# A nanobody against a bacterial DUF4258 protein

## The starting design and how it sits

The starting design is a 124-residue nanobody (VHH) modelled against a bacterial DUF4258 domain-containing protein.

Target sequence: MPLEIEFSKHSLLKIDILKSHGIEITKEKIEEIIKTPDKIELGYKERLIAQKVIDEIHVLRVVYESSSEKIYVVTVYPGRRLRYEKD

Starting nanobody: EVQLVESGGGLVQPGGSLRLSCAASGFTFLLDDFIGWVRRAPGKGEELVARIRLLNGTTSYADSVKGRFTISADISKNTAYLQMNSLRVEDTAVYYCAKYRPVRGSLNLTIAYWGQGTLVTVSS

Folding the sequences together gives this model.
């Protein structure tokens, strides 16, 4: 079955804000990151964080909730690779 | 109460097949759960046999079972399965279902729940 991914209003606004600041992040990119992340971490309030490298010094981190039927994207933010790739 | 319940074990001849089931009770499988089968044979430690990520169906297998075993899951039935074909005597073990979860601040998965296990005996 196709994966059902829903975006919160907040996450949609974050996408637009990032685009307006020259950081192009699409829904398709976010879905790709969830499907094939470099890493998955347990976040605050039992939320999950998928992350993937997006350039030489940054990762994108996608905060989401998982149910039995769908994925709900709560927010997204970029981060520095040195902070989030300590393995 | 939260538990994983394995079933489908038994006695089978070499070359035979069995299908193991793992039903979640007291909780629901989520899309981003990892479900796996671990076995413990007499005189050996634990071996991860197979694991599946429910979200995208990505699977991994121990080299010893590739091509013979298939892990699958049906989230709507809250159940994971292990189809075991071309069984060999060395597949004899207690098979445990395990649910894995991400760890805070780590890339590794850890086991959140184990089942009680189901015995598979492969013998002539």
């Amino acid at each position: 079955m196709p994966l059902e991914i829903e975006f919160s209003k907040h996450s949609l606004l974050k996408i637009d804000i990032l685009k307006s600041h020259g950081i192009e992040i699409t829904k398709e990119k976010i879905e790709e990151i969830i499907k094939t992340p470099d890493k998955i971490e347990l976040g605050y309030k039992e939320r999950l964080i998928a992350q993937k490298v997006i350039d030489e010094i940054h990762v994108l981190r996608v905060v989401y909730e998982s149910s039995s039927e769908k994925i709900y994207v709560v927010t997204v933010y970029p981060g520095r690779r040195l902070r989030y790739e300590k393995d | 109460e939260v538990q994983l319940v394995e079933s489908g074990g038994g006695l089978v001849q070499p070359g035979g097949s069995l299908r193991l089931s793992c039903a979640a009770s007291g909780f629901t499988f989520l899309l981003d759960d990892f479900i796996g089968w671990v076995r413990r044979a007499p005189g050996k430690g634990e071996e991860l046999v197979a694991r599946i990520r429910l979200l995208n169906g990505t699977t991994s297998y121990a080299d010893s079972v590739k091509g013979r075993f298939t892990i699958s899951a049906d989230i709507s039935k809250n159940t994971a399965y292990l189809q075991m074909n071309s069984l060999r005597v060395e597949d004899t073990a207690v098979y445990y279902c395990a649910k894995y979860r991400p760890v805070r601040g780590s890339l590794n998965l850890t086991i959140a729940y184990w089942g009680q296990g189901t015995l598979v005996t492969v013998s002539s």

All structures and effects described here come from computation, and none has been measured by experiment. Numbering runs sequentially along each chain, with no antibody scheme, and residues belong to the nanobody unless marked as the target's.

CDR1 lies along the target's S66 to I71 segment, where L31 combines packing with backbone hydrogen bonds, while D32 reaches target L48 and Y64. In CDR2, R53 and N56 hydrogen-bond to the helical backbone around target I34 and K35, and L55 rests among target L3, I34 and I71. CDR3 follows the target strand from K39 to G43, with P102 set against it. F34 also meets target I40, and framework I75 leans on target S68.

Each candidate is made from the incumbent, the best design so far, and is compared with it.

## The CDR1 and CDR3 flanks and the CDR2 patch

The candidate with L30H and G105R ranks about level with the starting design. H30 keeps the leucine's packing against target S66 and S67 and adds a hydrogen bond to the backbone of target S66. R105 only grazes target E41, to which the glycine backbone was hydrogen-bonded. A gain and a loss may cancel here, and neither swap is kept.

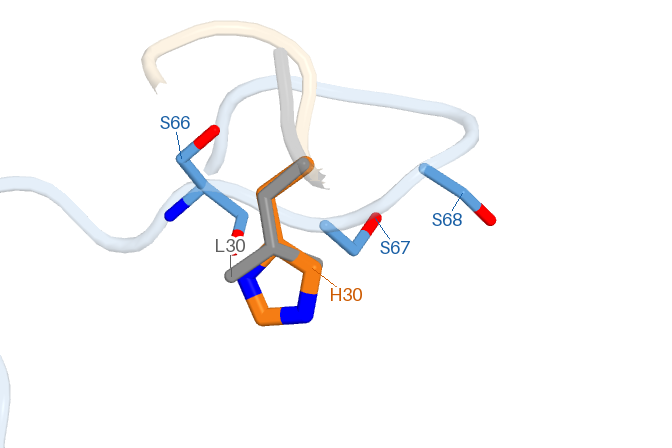
L30H beside target S66, S67 and S68, with the old side chain in gray, the new one in orange and target residues in blue. Dashes in these pictures mark polar contacts in a single prediction; some don't hold up in repeat predictions, and the text doesn't count them.

With F34M and L107H, predicted binding is weaker. In the incumbent, F34 lies against target I40, and L107 against target K39 and D87. The candidate cannot be placed reliably, so its contacts are unknown. A flexible methionine may cover the target isoleucine less well than an aromatic ring, but the histidine could also be responsible.

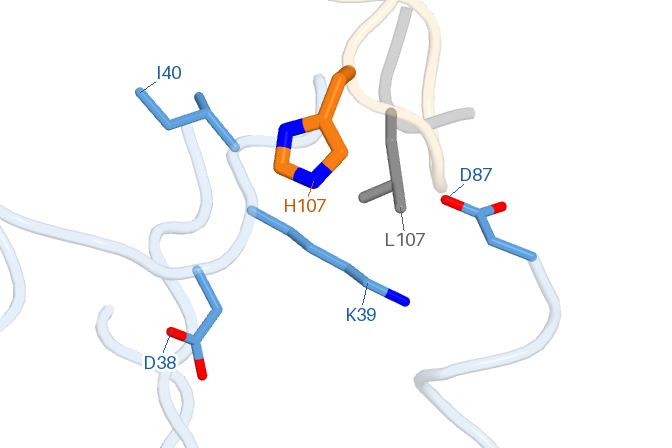
L107H, laid onto the incumbent's pose, near target K39, I40 and D87.

L55V, made alone, ranks lower. The leucine occupies the hydrophobic patch formed by target L3, I34 and I71, and the valine variant has no dependable pose. Valine is also nonpolar but is shorter and branches next to the backbone, which suggests that this patch needs leucine's reach or shape.

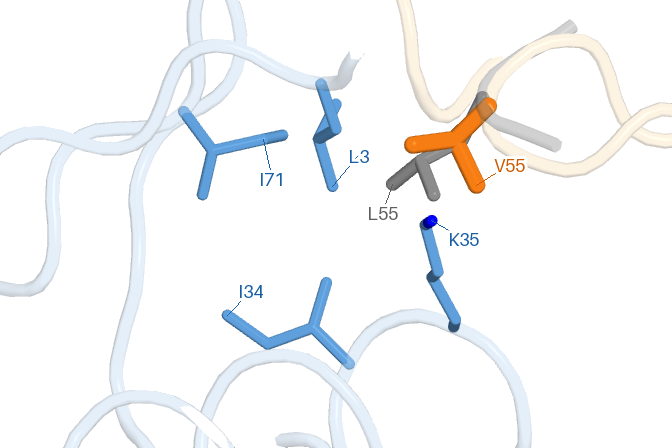
L55V among target L3, I34, K35 and I71.

Pairing R101M with V103Y weakens predicted binding. R101 has no consistent contact with the target, and V103 only brushes target E41 and L42. Those contacts do not explain the drop, and the new placement is uncertain. Tyrosine may crowd the strand, or losing the arginine may alter the shape of CDR3.

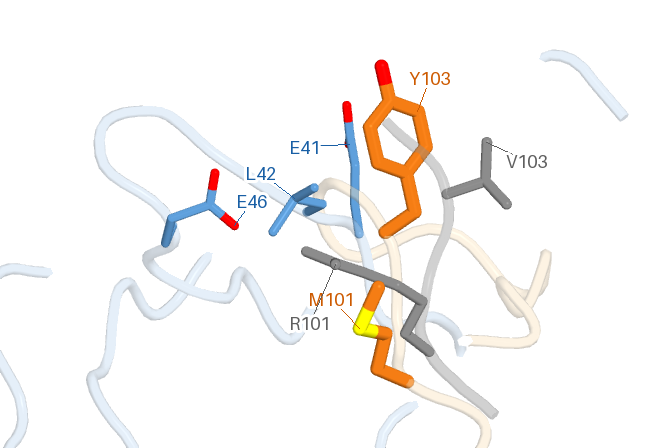
R101M and V103Y, overlaid on the incumbent's pose, with target E41, L42 and E46.

The combination of L30K and V103T ranks higher. K30 lies against target S66 and S67 as the leucine did. T103 turns the valine's glancing contact into a backbone-to-backbone hydrogen bond with target L42, and elsewhere L55 shifts its packing from target I34 to target K35. Better pairing with the strand is a plausible cause, though neither swap is tested alone. Both are carried forward in the new incumbent.

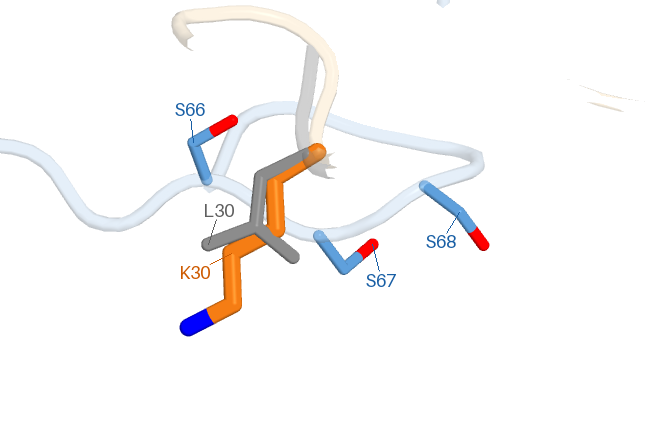
L30K next to target S66, S67 and S68.

## The strand face around target I40 and L48

Predicted binding is far weaker with P102R and S106M. The incumbent's P102 nestles against target I40, E41, L42 and L48, whereas S106 just skims target I40 and E41. No trustworthy pose emerges for the candidate. Proline offers a compact nonpolar surface and restrains the loop, and a long, charged arginine probably does neither, although M106 may share the blame.

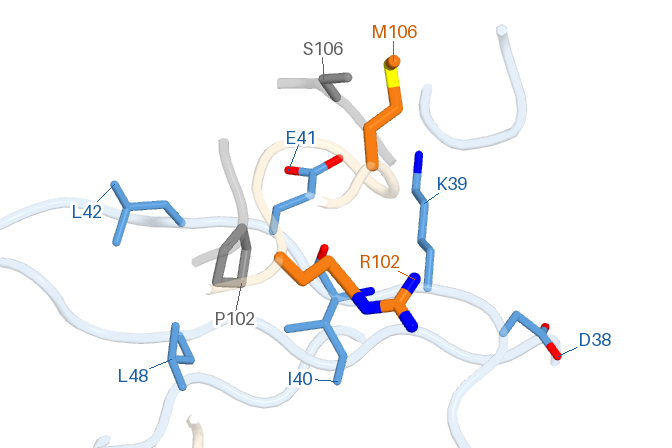
P102R and S106M, laid onto the incumbent's pose, along target D38 to L42 and L48.

D32W with S106D ranks far lower. D32 sits against target L48 and Y64, hydrogen-bonds to that tyrosine, and bonds through its own backbone to target S66. What the replacements touch is unresolved. Tryptophan may be too large for the site, and D106 could bring an unfavorable negative charge near target E41.

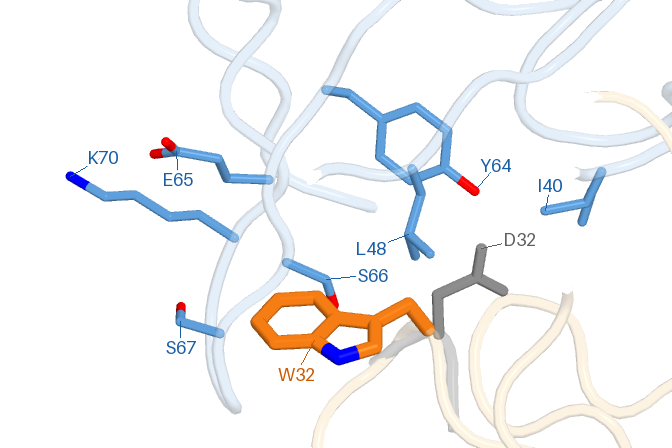
D32W, superimposed on the incumbent's pose, with target I40, L48, Y64 and S66.

For D32I with L107E, predicted binding is again far weaker. Isoleucine cannot reproduce the aspartate's hydrogen bond to target Y64, and glutamate replaces a leucine that rests on target K39. A glutamate might in principle pair with that lysine, but the model is too uncertain to show it. One possibility is that a branched side chain at position 32 fits poorly so close to the target.

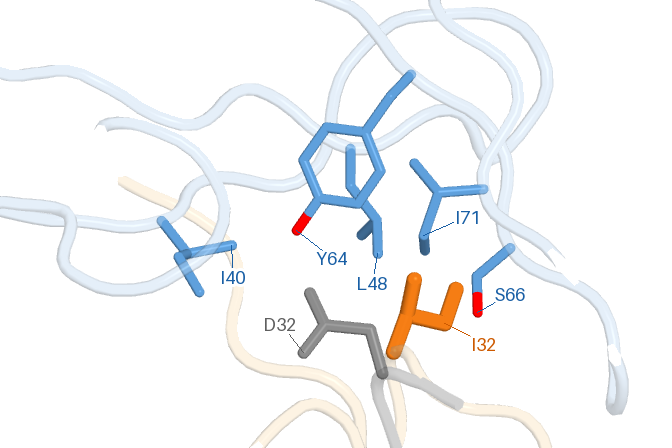
D32I, placed on the incumbent's pose, near target L48, Y64 and S66.

The swaps L55I and P102M together rank lower. Before the change, L55 contacts target L3, K35 and I71, and P102 covers the strand face around target I40 and L48. Afterward, neither position can be located with confidence. Both replacements are nonpolar, so shape or backbone restraint appears to matter at one site or both.

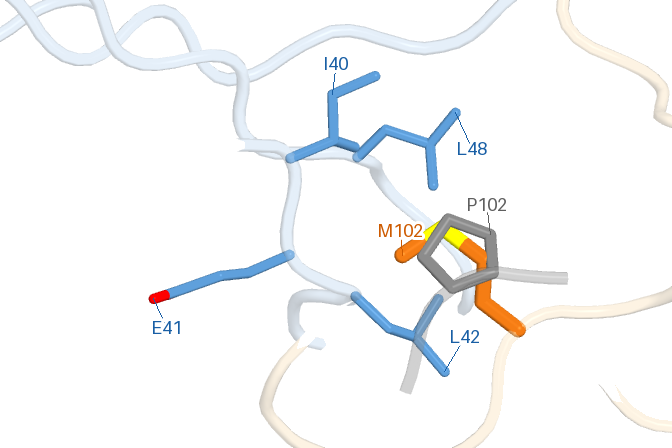
P102M with target I40, E41, L42 and L48.

## The target loops around S67 and E46

L31Y combined with R104T gives far weaker predicted binding. L31 hydrogen-bonds through its backbone to target S66 and S67 and fits against target S68 through I71. In this incumbent, R104 lies on target L42 and forms a salt bridge with target E46. The candidate has no reliable pose, but threonine lacks the charge for that bridge, and tyrosine may be too bulky for the leucine's place.

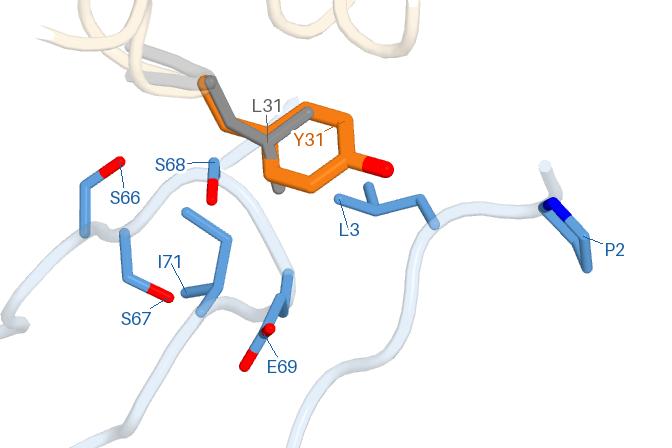
L31Y beside target P2, L3, S66 to E69 and I71.

A candidate carrying K30S and L31I ranks far lower. Both original residues lie along the target's S66 to I71 segment, and the contacts of their replacements cannot be established. Serine offers less packing surface than lysine. Isoleucine matches leucine in size but branches closer to the main chain, which could disturb the backbone pairing with target S67.

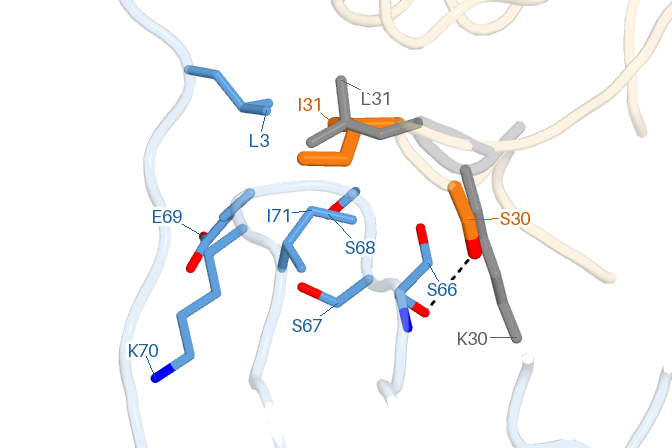
K30S and L31I along target S66 to I71, with target L3.

When L31T accompanies D32W, predicted binding is far weaker. The swaps replace neighbors that together span target L48, Y64 and S66 to I71, and no clear arrangement takes their place. Threonine may cover too little of the loop while tryptophan crowds the adjacent strands. Both W32 candidates fare badly, though each carries another swap.

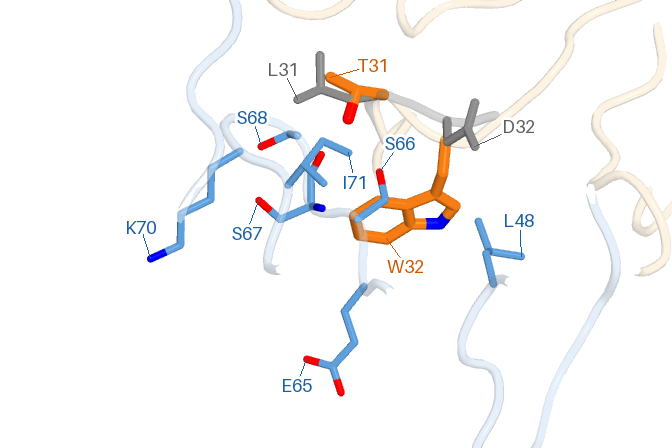
L31T and D32W, laid onto the incumbent's pose, with target L48, S66, S67 and I71.

K30S with R104L also ranks far below the incumbent. Serine shortens the side chain that meets target S66 and S67. Leucine could conceivably still touch target L42, but it cannot form the arginine's salt bridge with target E46. Without a credible pose, either explanation remains an inference.

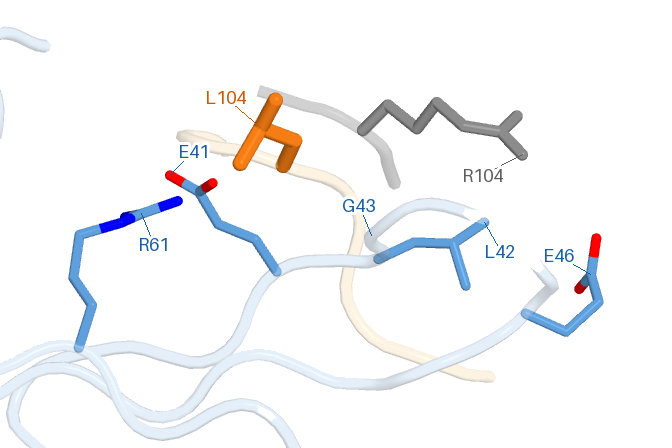
R104L, overlaid on the incumbent's pose, near target L42, G43 and E46.

Putting L31Y with R104K makes predicted binding weaker. Whether the contacts with the target's S67 loop and E46 survive is unclear, because the placement is uncertain. The drop is milder than for L31Y with R104T, which suggests that a long, positive side chain at position 104 preserves something useful.

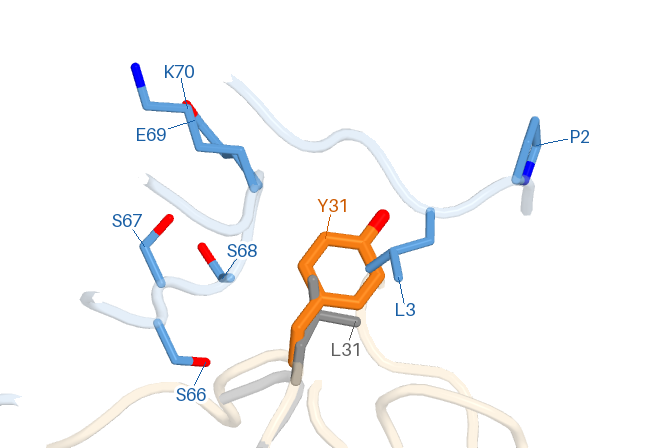
L31Y with target P2, L3 and S66 to K70.

## Backbone contacts at target S66 and L42

D32G on its own ranks higher and joins K30 and T103 in the incumbent. Glycine keeps the backbone hydrogen bond to target S66 but gives up the aspartate's contacts with target L48 and Y64. The backbone bonds from L31 to target S66 and from T103 to target L42 also disappear, so the contacts do not explain the gain.

Glycine may relieve backbone strain or avoid the cost of partly burying a charge beside a leucine. A preference for little bulk would also fit the tryptophan and isoleucine candidates. A side chain can look well connected in a model and still be dispensable.

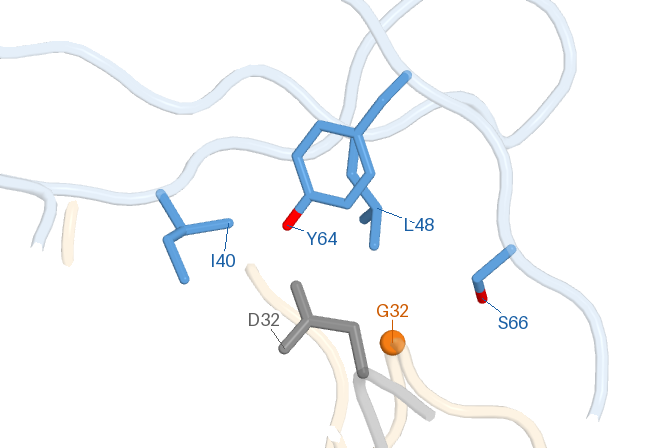
D32G near target I40, L48, Y64 and S66.

With T103G and L107G, predicted binding is far stronger, and both swaps are kept. T103 had only marginal contact with target E41 and L42 in the preceding incumbent, and G103 restores the backbone-to-backbone hydrogen bond with target L42. G107 gives up the leucine's packing on target K39 and merely brushes target I40 and E41, while P102 loses its packing on target L42. Removing side chains may let CDR3 settle more comfortably along the strand, but the gain cannot be assigned to either glycine alone.

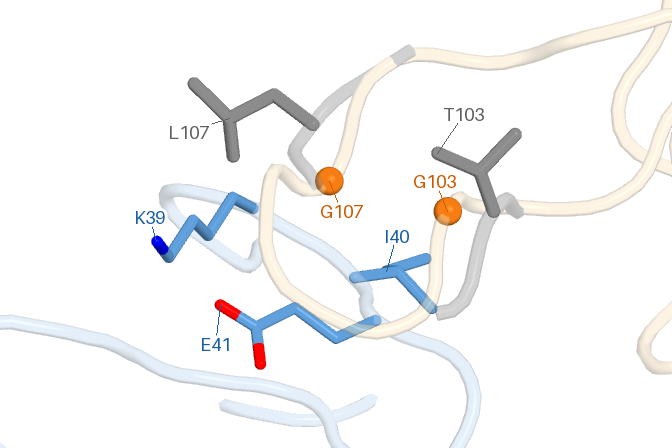
T103G and L107G beside target K39, I40 and E41.

## The whole interface

The best design of the series carries L30K, D32G, V103G and L107G relative to the start. It ranks far higher than the starting design, and its predicted interface is moderately confident.

Final nanobody: EVQLVESGGGLVQPGGSLRLSCAASGFTFKLGDFIGWVRRAPGKGEELVARIRLLNGTTSYADSVKGRFTISADISKNTAYLQMNSLRVEDTAVYYCAKYRPGRGSGNLTIAYWGQGTLVTVSS

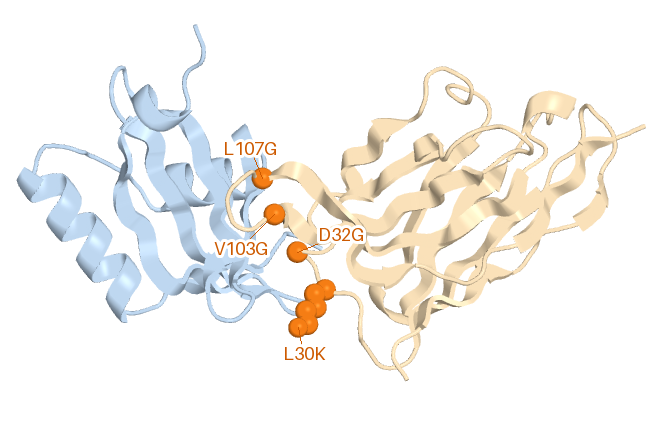
The final complex, with the target in pale blue, the nanobody in pale orange and the side chains that differ from the start as orange spheres.

## What this target wants from a binder

The predictions favor backbone hydrogen bonding supported by a few well-fitted nonpolar side chains. The main packing comes from L31 on target S68 to I71, L55 on target L3 and I71, and P102 on target I40, E41 and L48, with F34 also on target I40. The case for leucine at 55 is the cleanest, since the evidence for the others comes from paired swaps.

Among polar residues, R53 and N56 bond to the target's helical backbone, although neither is varied. Arginine is favored at 104, but its partner changes between models: in the final design it bonds to the backbone of target G43, so the salt bridge with target E46 is not a requirement. Position 30 accommodates leucine, histidine or lysine, while both candidates with serine there rank far lower.

The predictions favor glycine at 32 and the glycine pair at 103 and 107, with the main chain meeting target S66 and L42. They argue against large side chains at 32 and 103, against replacing P102 or R104, and against even conservative substitutes for the leucines at 31 and 55.